The target is a nuclear transport factor 2 family protein from Sorangiineae bacterium MSr11367.

Target sequence: MNDDQSQLLEMTQLGFIAFRNSEPALLEAILAPEFVTLGPGMPEMSRAAFLEWVRSSTGTIVSVEGESLGAHVFGETGVVSGVQRSHFRTEAGEVLNVAAFTQVFVRRDGRWQAVYSYWVPWDQLAATVSP

Starting minibinder sequence: PTPAEKRELQRLMREMLRVMIADLERLLREGKASPEKAARQRETLAEARETLGEPEVTLAAAVEVIPDFNAVNTGGNPEVRSLMQQIIRAA

Structure prediction before any mutation:
């Protein structure tokens, strides 16, 4: 695994840490100004909307873990994919959220910045066609 | 996290910053960088020193120094990479 791939994986793991800890300042260090995140069944969120969502989640996120992470570098573009498993505490109890993701980074001024993430909920990935 | 886990994370982040500072000081003493790169090395050194000087180093602050350090230290530093991996595991 080369140095750029390691940096992309590290940035992705720091993002999980920031999300778990509800630390918008750490996410601000990772996210590009034009960052967007989206997925089936959820509206596209801008960087500002995503940071606010993280702020509003303070105290509700129990754990966030990455699984099957892989990084690929294409010049000044990097792509990380894998599965994120997260646990939330709600009034009704703990909820497990599992999603496959792809996160795109660009290198600017020696820095990798996340510009795009796409999330597919596990029930759509794990769905088995049953005749 | 427990108080012990918080102390270990602080120790690792501070150690990483100290290693960066020592490496930047060495590069500036060697004097082989262009004037522009040397200026960036001095800026990064000041940033690392300021961050290390805080009563509590935040993960966000420590992480922001890394790309600046990497940009002015061609070839990187294996100890910094190792400490970053330990920080991620401890966080």
């Amino acid at each position: 695994m080369n140095d750029d791939q390691s940096q992309l994986l590290e940035m992705t793991q720091l993002g999980f840490i920031a999300f778990r800890n509800s630390e918008p300042a750490l996410l601000e260090a990772i996210l590009a100004p034009e960052f967007v995140t989206l997925g089936p069944g959820m509206p596209e969120m801008s960087r500002a909307a995503f940071l606010e969502w993280v702020r509003s989640s303070t105290g509700t996120i129990v754990s966030v873990e990455g699984e099957s992470l892989g990084a690929h570098v294409f010049g000044e573009t990097g792509v990380v994919s894998g599965v994120q498993r997260s646990h939330f505490r709600t009034e009704a109890g703990e909820v497990l959220n599992v999603a496959a993701f792809t996160q795109v980074f660009v290198r600017r001024d020696g820095r990798w910045q996340a510009v795009y993430s796409y999330w597919v909920p596990w029930d759509q990935l794990a769905a088995t066609v049953s005749p | 996290p427990t108080p012990a886990e918080k102390r270990e994370l602080q120790r690792l982040m501070r150690e990483m910053l100290r290693v960066m500072i020592a490496d930047l000081e060495r590069l500036l003493r060697e004097g082989k960088a262009s004037p522009e790169k040397a200026a960036r090395q001095r800026e990064t050194l000041a940033e690392a020193r300021e961050t290390l000087g805080e009563p509590e180093v935040t993960l966000a602050a420590a992480v922001e120094v890394i790309p600046d350090f990497n940009a002015v230290n061609t070839g990187g530093n294996p100890e910094v990479r190792s400490l970053m991996q330990q920080i991620i595991r401890a966080a």

Every structure and every effect of a mutation described here comes from computational prediction, not measurement.

## Trial 1: L59D

The binder's L59, in helix 3, packs against the target's L14 and L26. Does L59D make the predicted association less stable?

Result: Yes, much less stable. The variant has no reliable placement on the target. Aspartate is shorter than leucine and charged, so it probably gives up hydrophobic contact while paying to shed water beside two leucines. The starting design remains the parent, the best design so far.

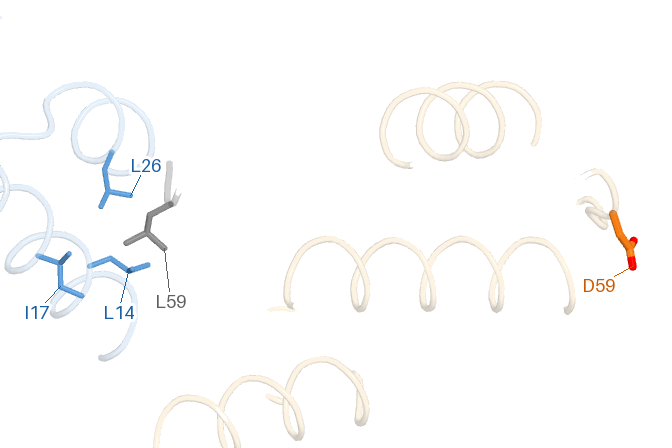
L59D laid onto the parent's pose near L14, I17 and L26, with the old side chain gray, the new one orange and target residues blue. Only one of the repeated predictions is pictured each time, with dashes for its possible hydrogen bonds; the text counts only contacts that most of the models share.

## Trial 2: E54K

The binder's E54 lies in a loop and makes no lasting contact with the target. Is E54K predicted to help, hurt or be neutral?

Result: Neutral. Lysine makes no lasting contact either, which likely explains why reversing the charge matters so little. The parent stays.

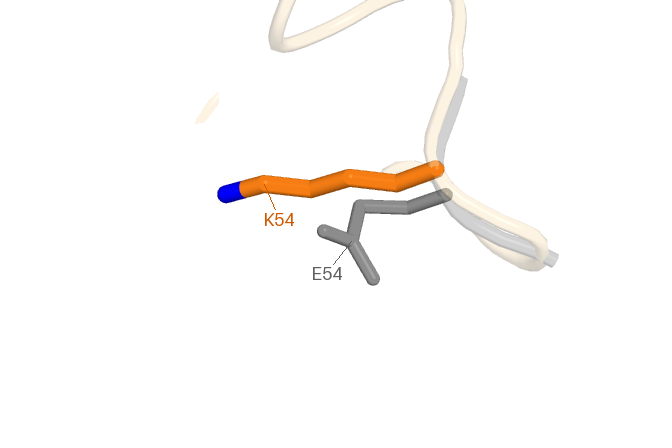
E54K, with no target residue near enough to draw.

## Trial 3: V63F, E64D and D68A

In the binder's helix 3, V63 packs against target L14 and L26, E64 rests on target A29, and D68 forms a salt bridge with target R111. With V63F, E64D and D68A together, would you expect a stronger or weaker binder?

Result: Much weaker, by prediction. F63 keeps L14 but loses L26. A68 only grazes R111, while D64 takes up a salt bridge and a backbone hydrogen bond with it. Binder N70 and A71 gain contacts with target Q7 and G110. Phenylalanine may be too bulky for valine's place, but no single mutation can be blamed, and none is kept.

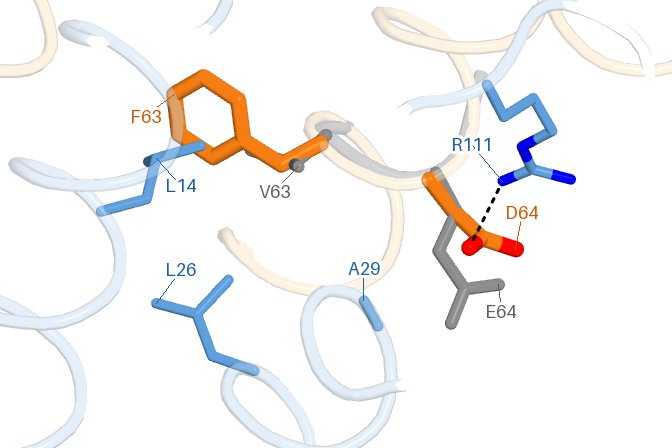
V63F and E64D with target L14, L26, A29 and R111.

## Trial 4: I88A

The binder's I88, in helix 4, packs against target E10 and Q13. Does predicted binding survive I88A intact?

Result: No, it weakens sharply, and no dependable complex emerges. Even polar side chains have nonpolar stems to pack against, and alanine's lone methyl group is probably too short to reach them. I88 stays.

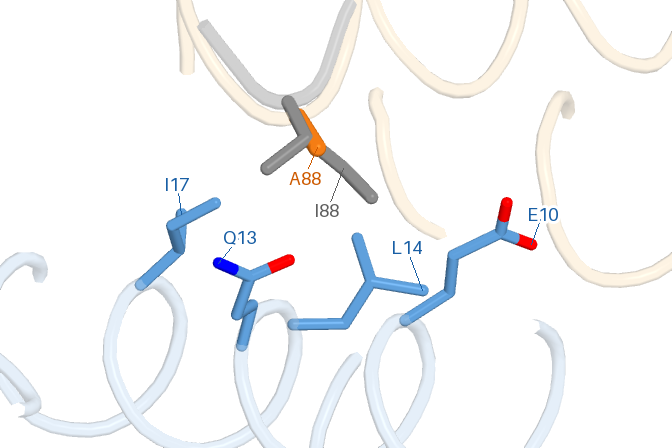
I88A laid onto the parent's pose, with target E10, Q13, L14 and I17.

## Trial 5: R81N

The binder's R81, also in helix 4, forms a salt bridge with target D3. Is the R81N variant predicted to be a poorer binder than the parent?

Result: Yes, far poorer. N81 finds no stable partner on the target. Asparagine lacks arginine's reach and charge, and this parent appears to depend on the link to D3. The mutation is dropped.

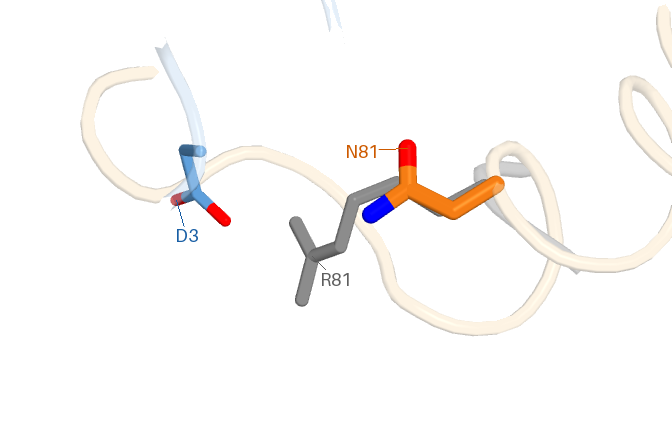
R81N with target D3.

## Trial 6: P67W

The binder's P67, in helix 3, packs against target R111. Does P67W make the modelled association less stable?

Result: No, it becomes much more stable. W67 retains R111 and adds target M11, L14, A29 and I30. Elsewhere, binder R40 hydrogen bonds to the backbone of target D109, and binder N70 and A71 meet target Q7 and G110. The large indole ring seems to fill a hydrophobic recess beyond proline's reach, and removing proline may also steady the helix. This variant becomes the parent.

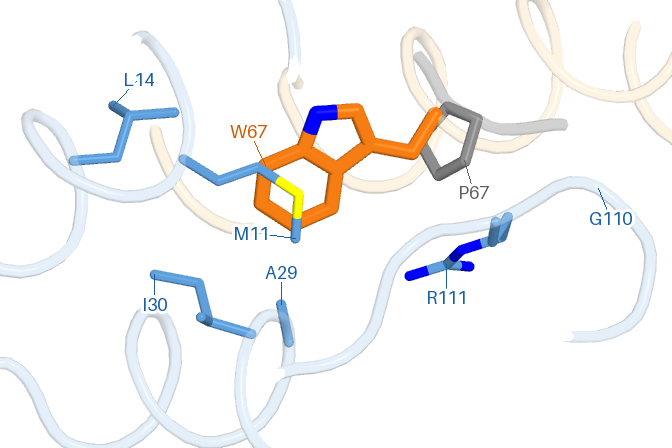
P67W with target M11, L14, A29, I30, G110 and R111.

## Trial 7: D68W

Next door, the binder's D68 forms a salt bridge with target R111. Should we expect D68W to help, hurt or be neutral?

Result: It helps the predicted binding. W68 packs against target D109 and R111. Binder E64 leaves target A29, and in this design it is salt-bridged to R111. An aromatic face suits arginine's flat, charged end, and W68 also avoids putting a negative charge near D109; either could outweigh the lost bridge. The parent now carries P67W and D68W.

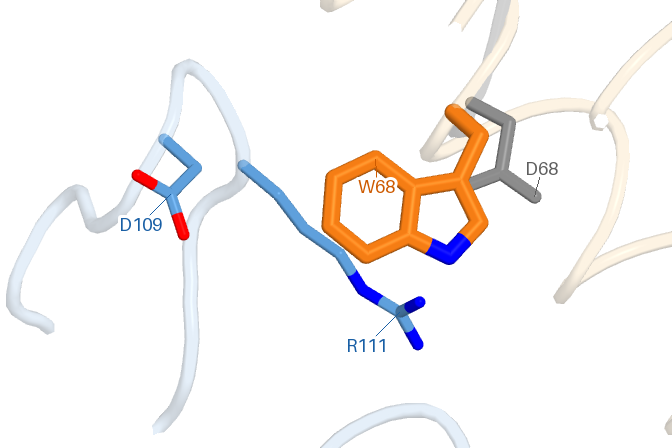
D68W with target D109 and R111.

## Trial 8: L59E, E64I and I88A

Binder L59 packs against target L14 and L26, binder E64 pairs with target R111, and binder I88 now touches target E10, Q13 and L14. Would L59E, E64I and I88A together give a stronger or weaker predicted binder?

Result: Far weaker, with no trustworthy binding arrangement. The set puts a charge among leucines, removes a salt bridge and shrinks a packing residue. I88A was damaging alone in the starting design, but each mutation's share here is unknown. The parent is unchanged.

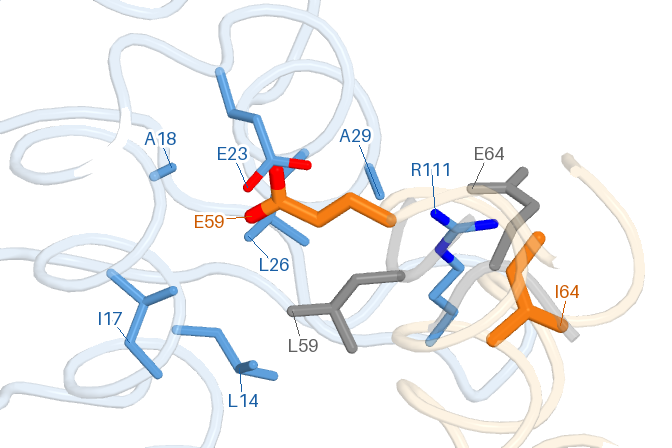
L59E and E64I laid onto the parent's pose, with target L14, I17, A18, E23, L26, A29 and R111.

## Trial 9: L59F

We return to binder L59 and its contacts with target L14 and L26. Does modelled binding survive L59F intact?

Result: No, it weakens greatly. F59 still touches both leucines and binder M84 gains target L14, though binder A60 loses target L26. These contacts hardly explain so large a drop. Perhaps the rigid ring shifts the helix, and the site needs leucine's shape as well as its hydrophobicity. L59 stays.

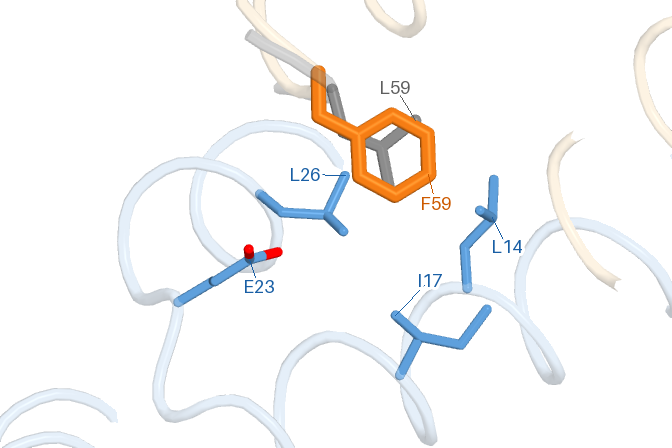
L59F with target L14, I17, E23 and L26.

## Trial 10: M84R

In the parent, binder M84 in helix 4 packs against target E10. Is the M84R variant expected to bind more poorly?

Result: No, it is predicted to be about equivalent. R84 still packs against E10 and adds salt bridges to target D3 and E10. Exposed charges already interact well with water, so pairing them may bring little net gain. M84 is retained.

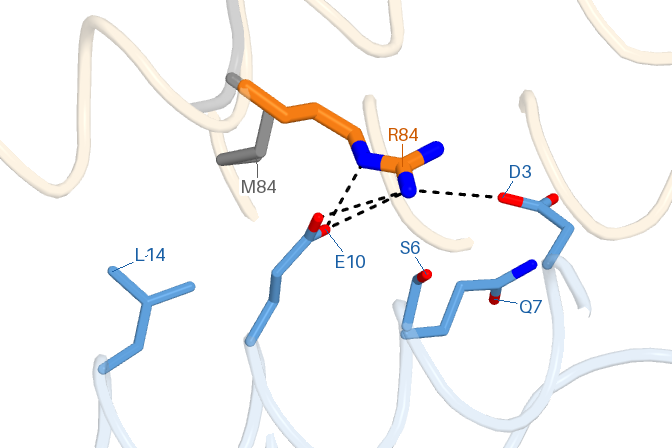
M84R with target D3, S6, Q7, E10 and L14.

## Trial 11: A71S

The binder's A71, in helix 3, rests against G110 in a target loop. Does A71S make the predicted association less stable?

Result: Yes, it becomes less stable. S71 still rests on G110, so the contacts offer no clear explanation. Serine favors helices less than alanine does, and its hydroxyl may lack a partner here. The parent keeps A71.

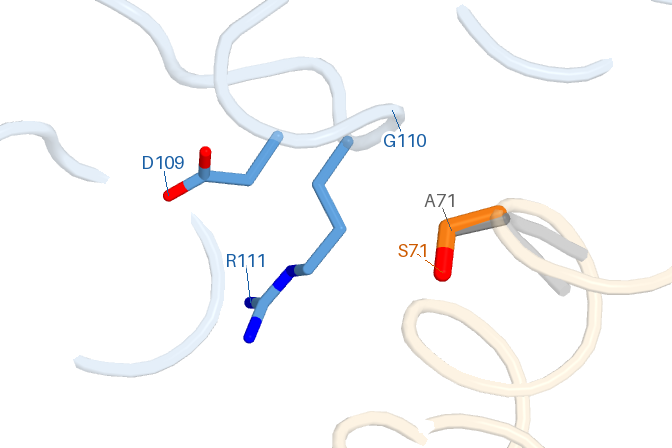
A71S with target D109, G110 and R111.

## Trial 12: E64Y

The binder's E64 forms a salt bridge with target R111. In the prediction, does E64Y help, hurt or make no difference?

Result: It hurts badly, leaving no credible docked structure. Tyrosine removes the charge pair and may crowd a region that already holds two binder tryptophans. An aromatic ring that suits one position near R111 need not suit another. E64 stays.

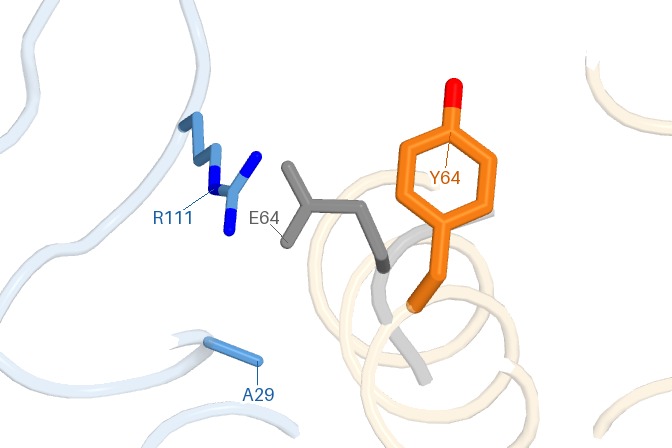
E64Y laid onto the parent's pose, with target A29 and R111.

## Trial 13: R81N

Binder R81 still forms its salt bridge with target D3, now in a parent with W67 and W68. If R81N is made here, would you expect a stronger or weaker binder?

Result: Neither; predicted binding is comparable to the parent's. N81 packs against target N2, and binder E64 regains target A29. The same mutation was very costly in trial 5, so the tryptophans probably supply enough grip to make the D3 bridge dispensable. With nothing gained, the parent keeps R81.

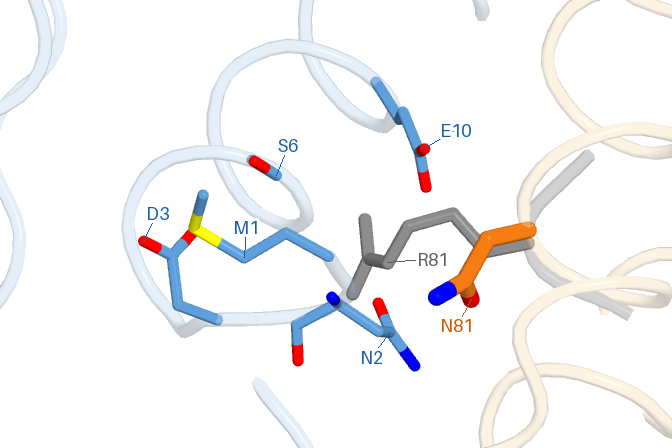
R81N with target M1, N2, D3, S6 and E10.

## Trial 14: W68M

The binder's W68 packs against target D109 and R111. Does computed binding survive W68M intact?

Result: No, it falls steeply. M68 holds no lasting contact, binder N70 loses target Q7, and binder M84 loses target E10. Flexible methionine offers neither tryptophan's broad face nor aspartate's charge, so it probably has little hold on R111. W68 stays.

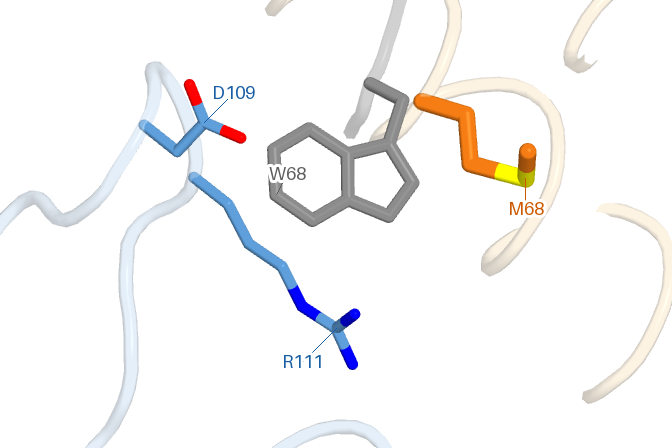
W68M with target D109 and R111.

## Trial 15: I88Q

The binder's I88 packs against target E10, Q13 and L14. Is the I88Q variant a poorer predicted binder than the parent?

Result: Yes, much poorer, and its position on the target is uncertain. Glutamine has the length that alanine lacks, but is polar and flexible. The two substitutions together suggest that this site needs nonpolar bulk. I88 is retained.

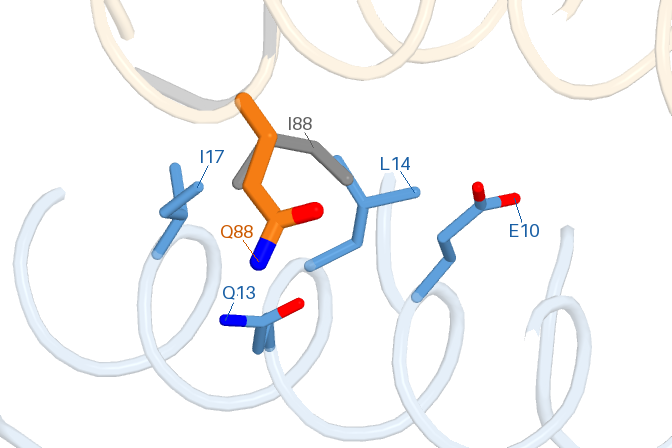
I88Q laid onto the parent's pose, with target E10, Q13, L14 and I17.

## Trial 16: E64Y, A71P and A91I

Binder E64 pairs with target R111, and binder A71 rests on target G110. The binder's terminal A91 packs against target I17 and makes a backbone hydrogen bond to target R20. Do E64Y, A71P and A91I together make the modelled association less stable?

Result: Yes, far less stable, with no convincing complex. E64Y alone has this effect, so we learn little about the other two, although proline could disturb helix 3. None is carried forward.

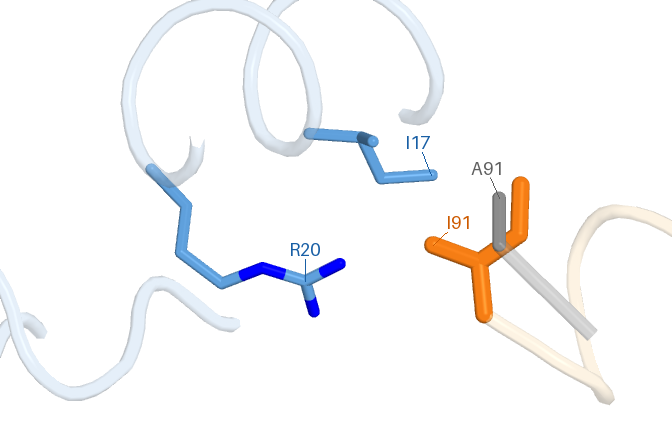
A91I with target I17 and R20.

## Trial 17: L59E, R81E and Q85E

Binder L59 packs against target L14 and L26, binder R81 pairs with target D3, and binder Q85 in helix 4 just brushes target E10. Are L59E, R81E and Q85E together predicted to help, hurt or be neutral?

Result: They hurt severely, and no reliable binding geometry is found. One glutamate would face leucines and two would face acidic residues. Charge burial and repulsion are both plausible, but this trial cannot separate them. The parent stands.

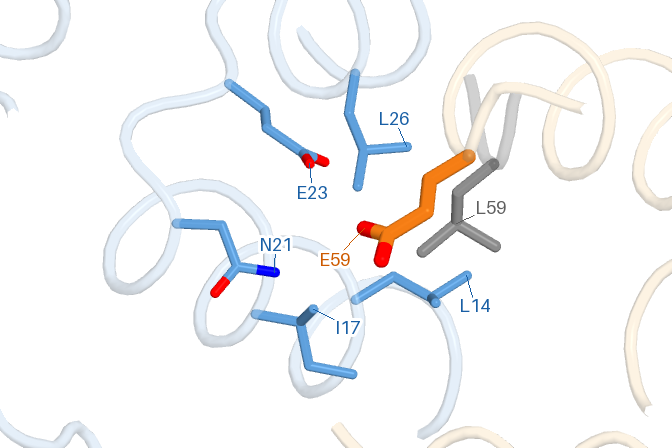
L59E with target L14, I17, N21, E23 and L26.

## Trial 18: I66K, N73K and G76P

The binder's I66 is in helix 3, and N73 and G76 are in the following loop. None has a lasting contact with the target. With I66K, N73K and G76P, would you expect a stronger or weaker binder?

Result: Stronger, by prediction. K66 forms a salt bridge with target E10, K73 forms one with target D3, and P76 packs against D3. Binder W67 also gains E10, while binder A60 loses target L26. The lysines complement the target's acidic first helix and proline may stiffen the loop, but the credit belongs to the set. All three enter the parent.

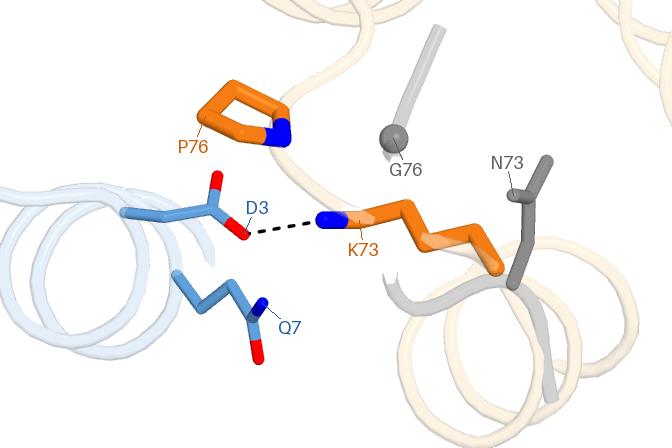
N73K and G76P with target D3 and Q7.

## Trial 19: L59A

In this parent too, binder L59 packs against target L14 and L26. Does predicted binding survive L59A intact?

Result: No, it weakens greatly. A59 has no lasting contact, and binder W67 loses its packing against target E10 and L14 and its hydrogen bond to the backbone of target A29. Leucine apparently both fills its own site and helps seat helix 3. The parent is kept.

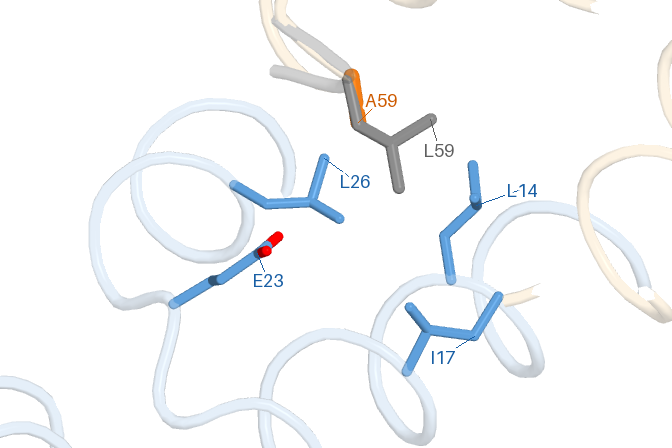
L59A with target L14, I17, E23 and L26.

## What this target wants from a binder

The best design comes from trial 18 and carries I66K, P67W, D68W, N73K and G76P. Its interface is confidently modelled, and it is predicted to bind far better than the starting design.

Final sequence: PTPAEKRELQRLMREMLRVMIADLERLLREGKASPEKAARQRETLAEARETLGEPEVTLAAAVEVKWWFNAVKTGPNPEVRSLMQQIIRAA

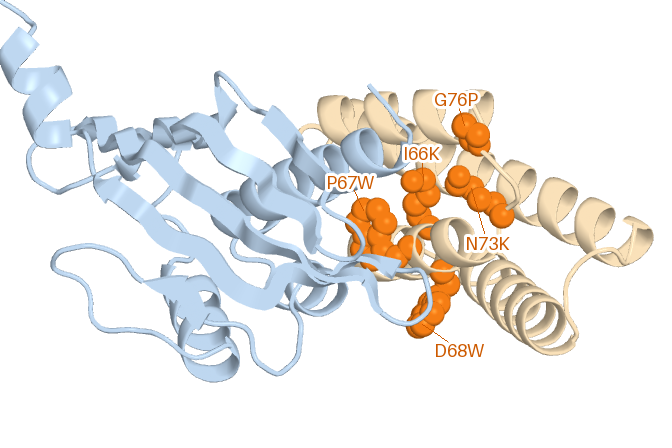
The final complex, with the target pale blue, the binder pale orange and side chains that differ from the start as orange spheres.

The predictions favor well-fitted nonpolar side chains around target L14 and L26. Binder position 59 prefers leucine to the smaller, larger and charged residues tried, and position 88 prefers isoleucine to alanine or glutamine. Binder V63 and M84 share this surface, though 84 tolerates arginine. The largest predicted gain comes from tryptophan at 67, which lies among target M11, L14, A29 and R111.

Around target R111 and G110, the predictions favor tryptophan at binder position 68, glutamate at 64 and alanine at 71. Near the target's acidic D3 and E10, they favor K66, K73 and P76 as a group. Binder R81 matters greatly in the starting design but little once both tryptophans are present.

The changes to avoid, by these predictions, are altering the size or polarity of binder L59 or I88, and placing tyrosine at 64, methionine at 68 or serine at 71. Added acids facing target D3 and E10 also look unpromising, though they were tried only alongside another mutation.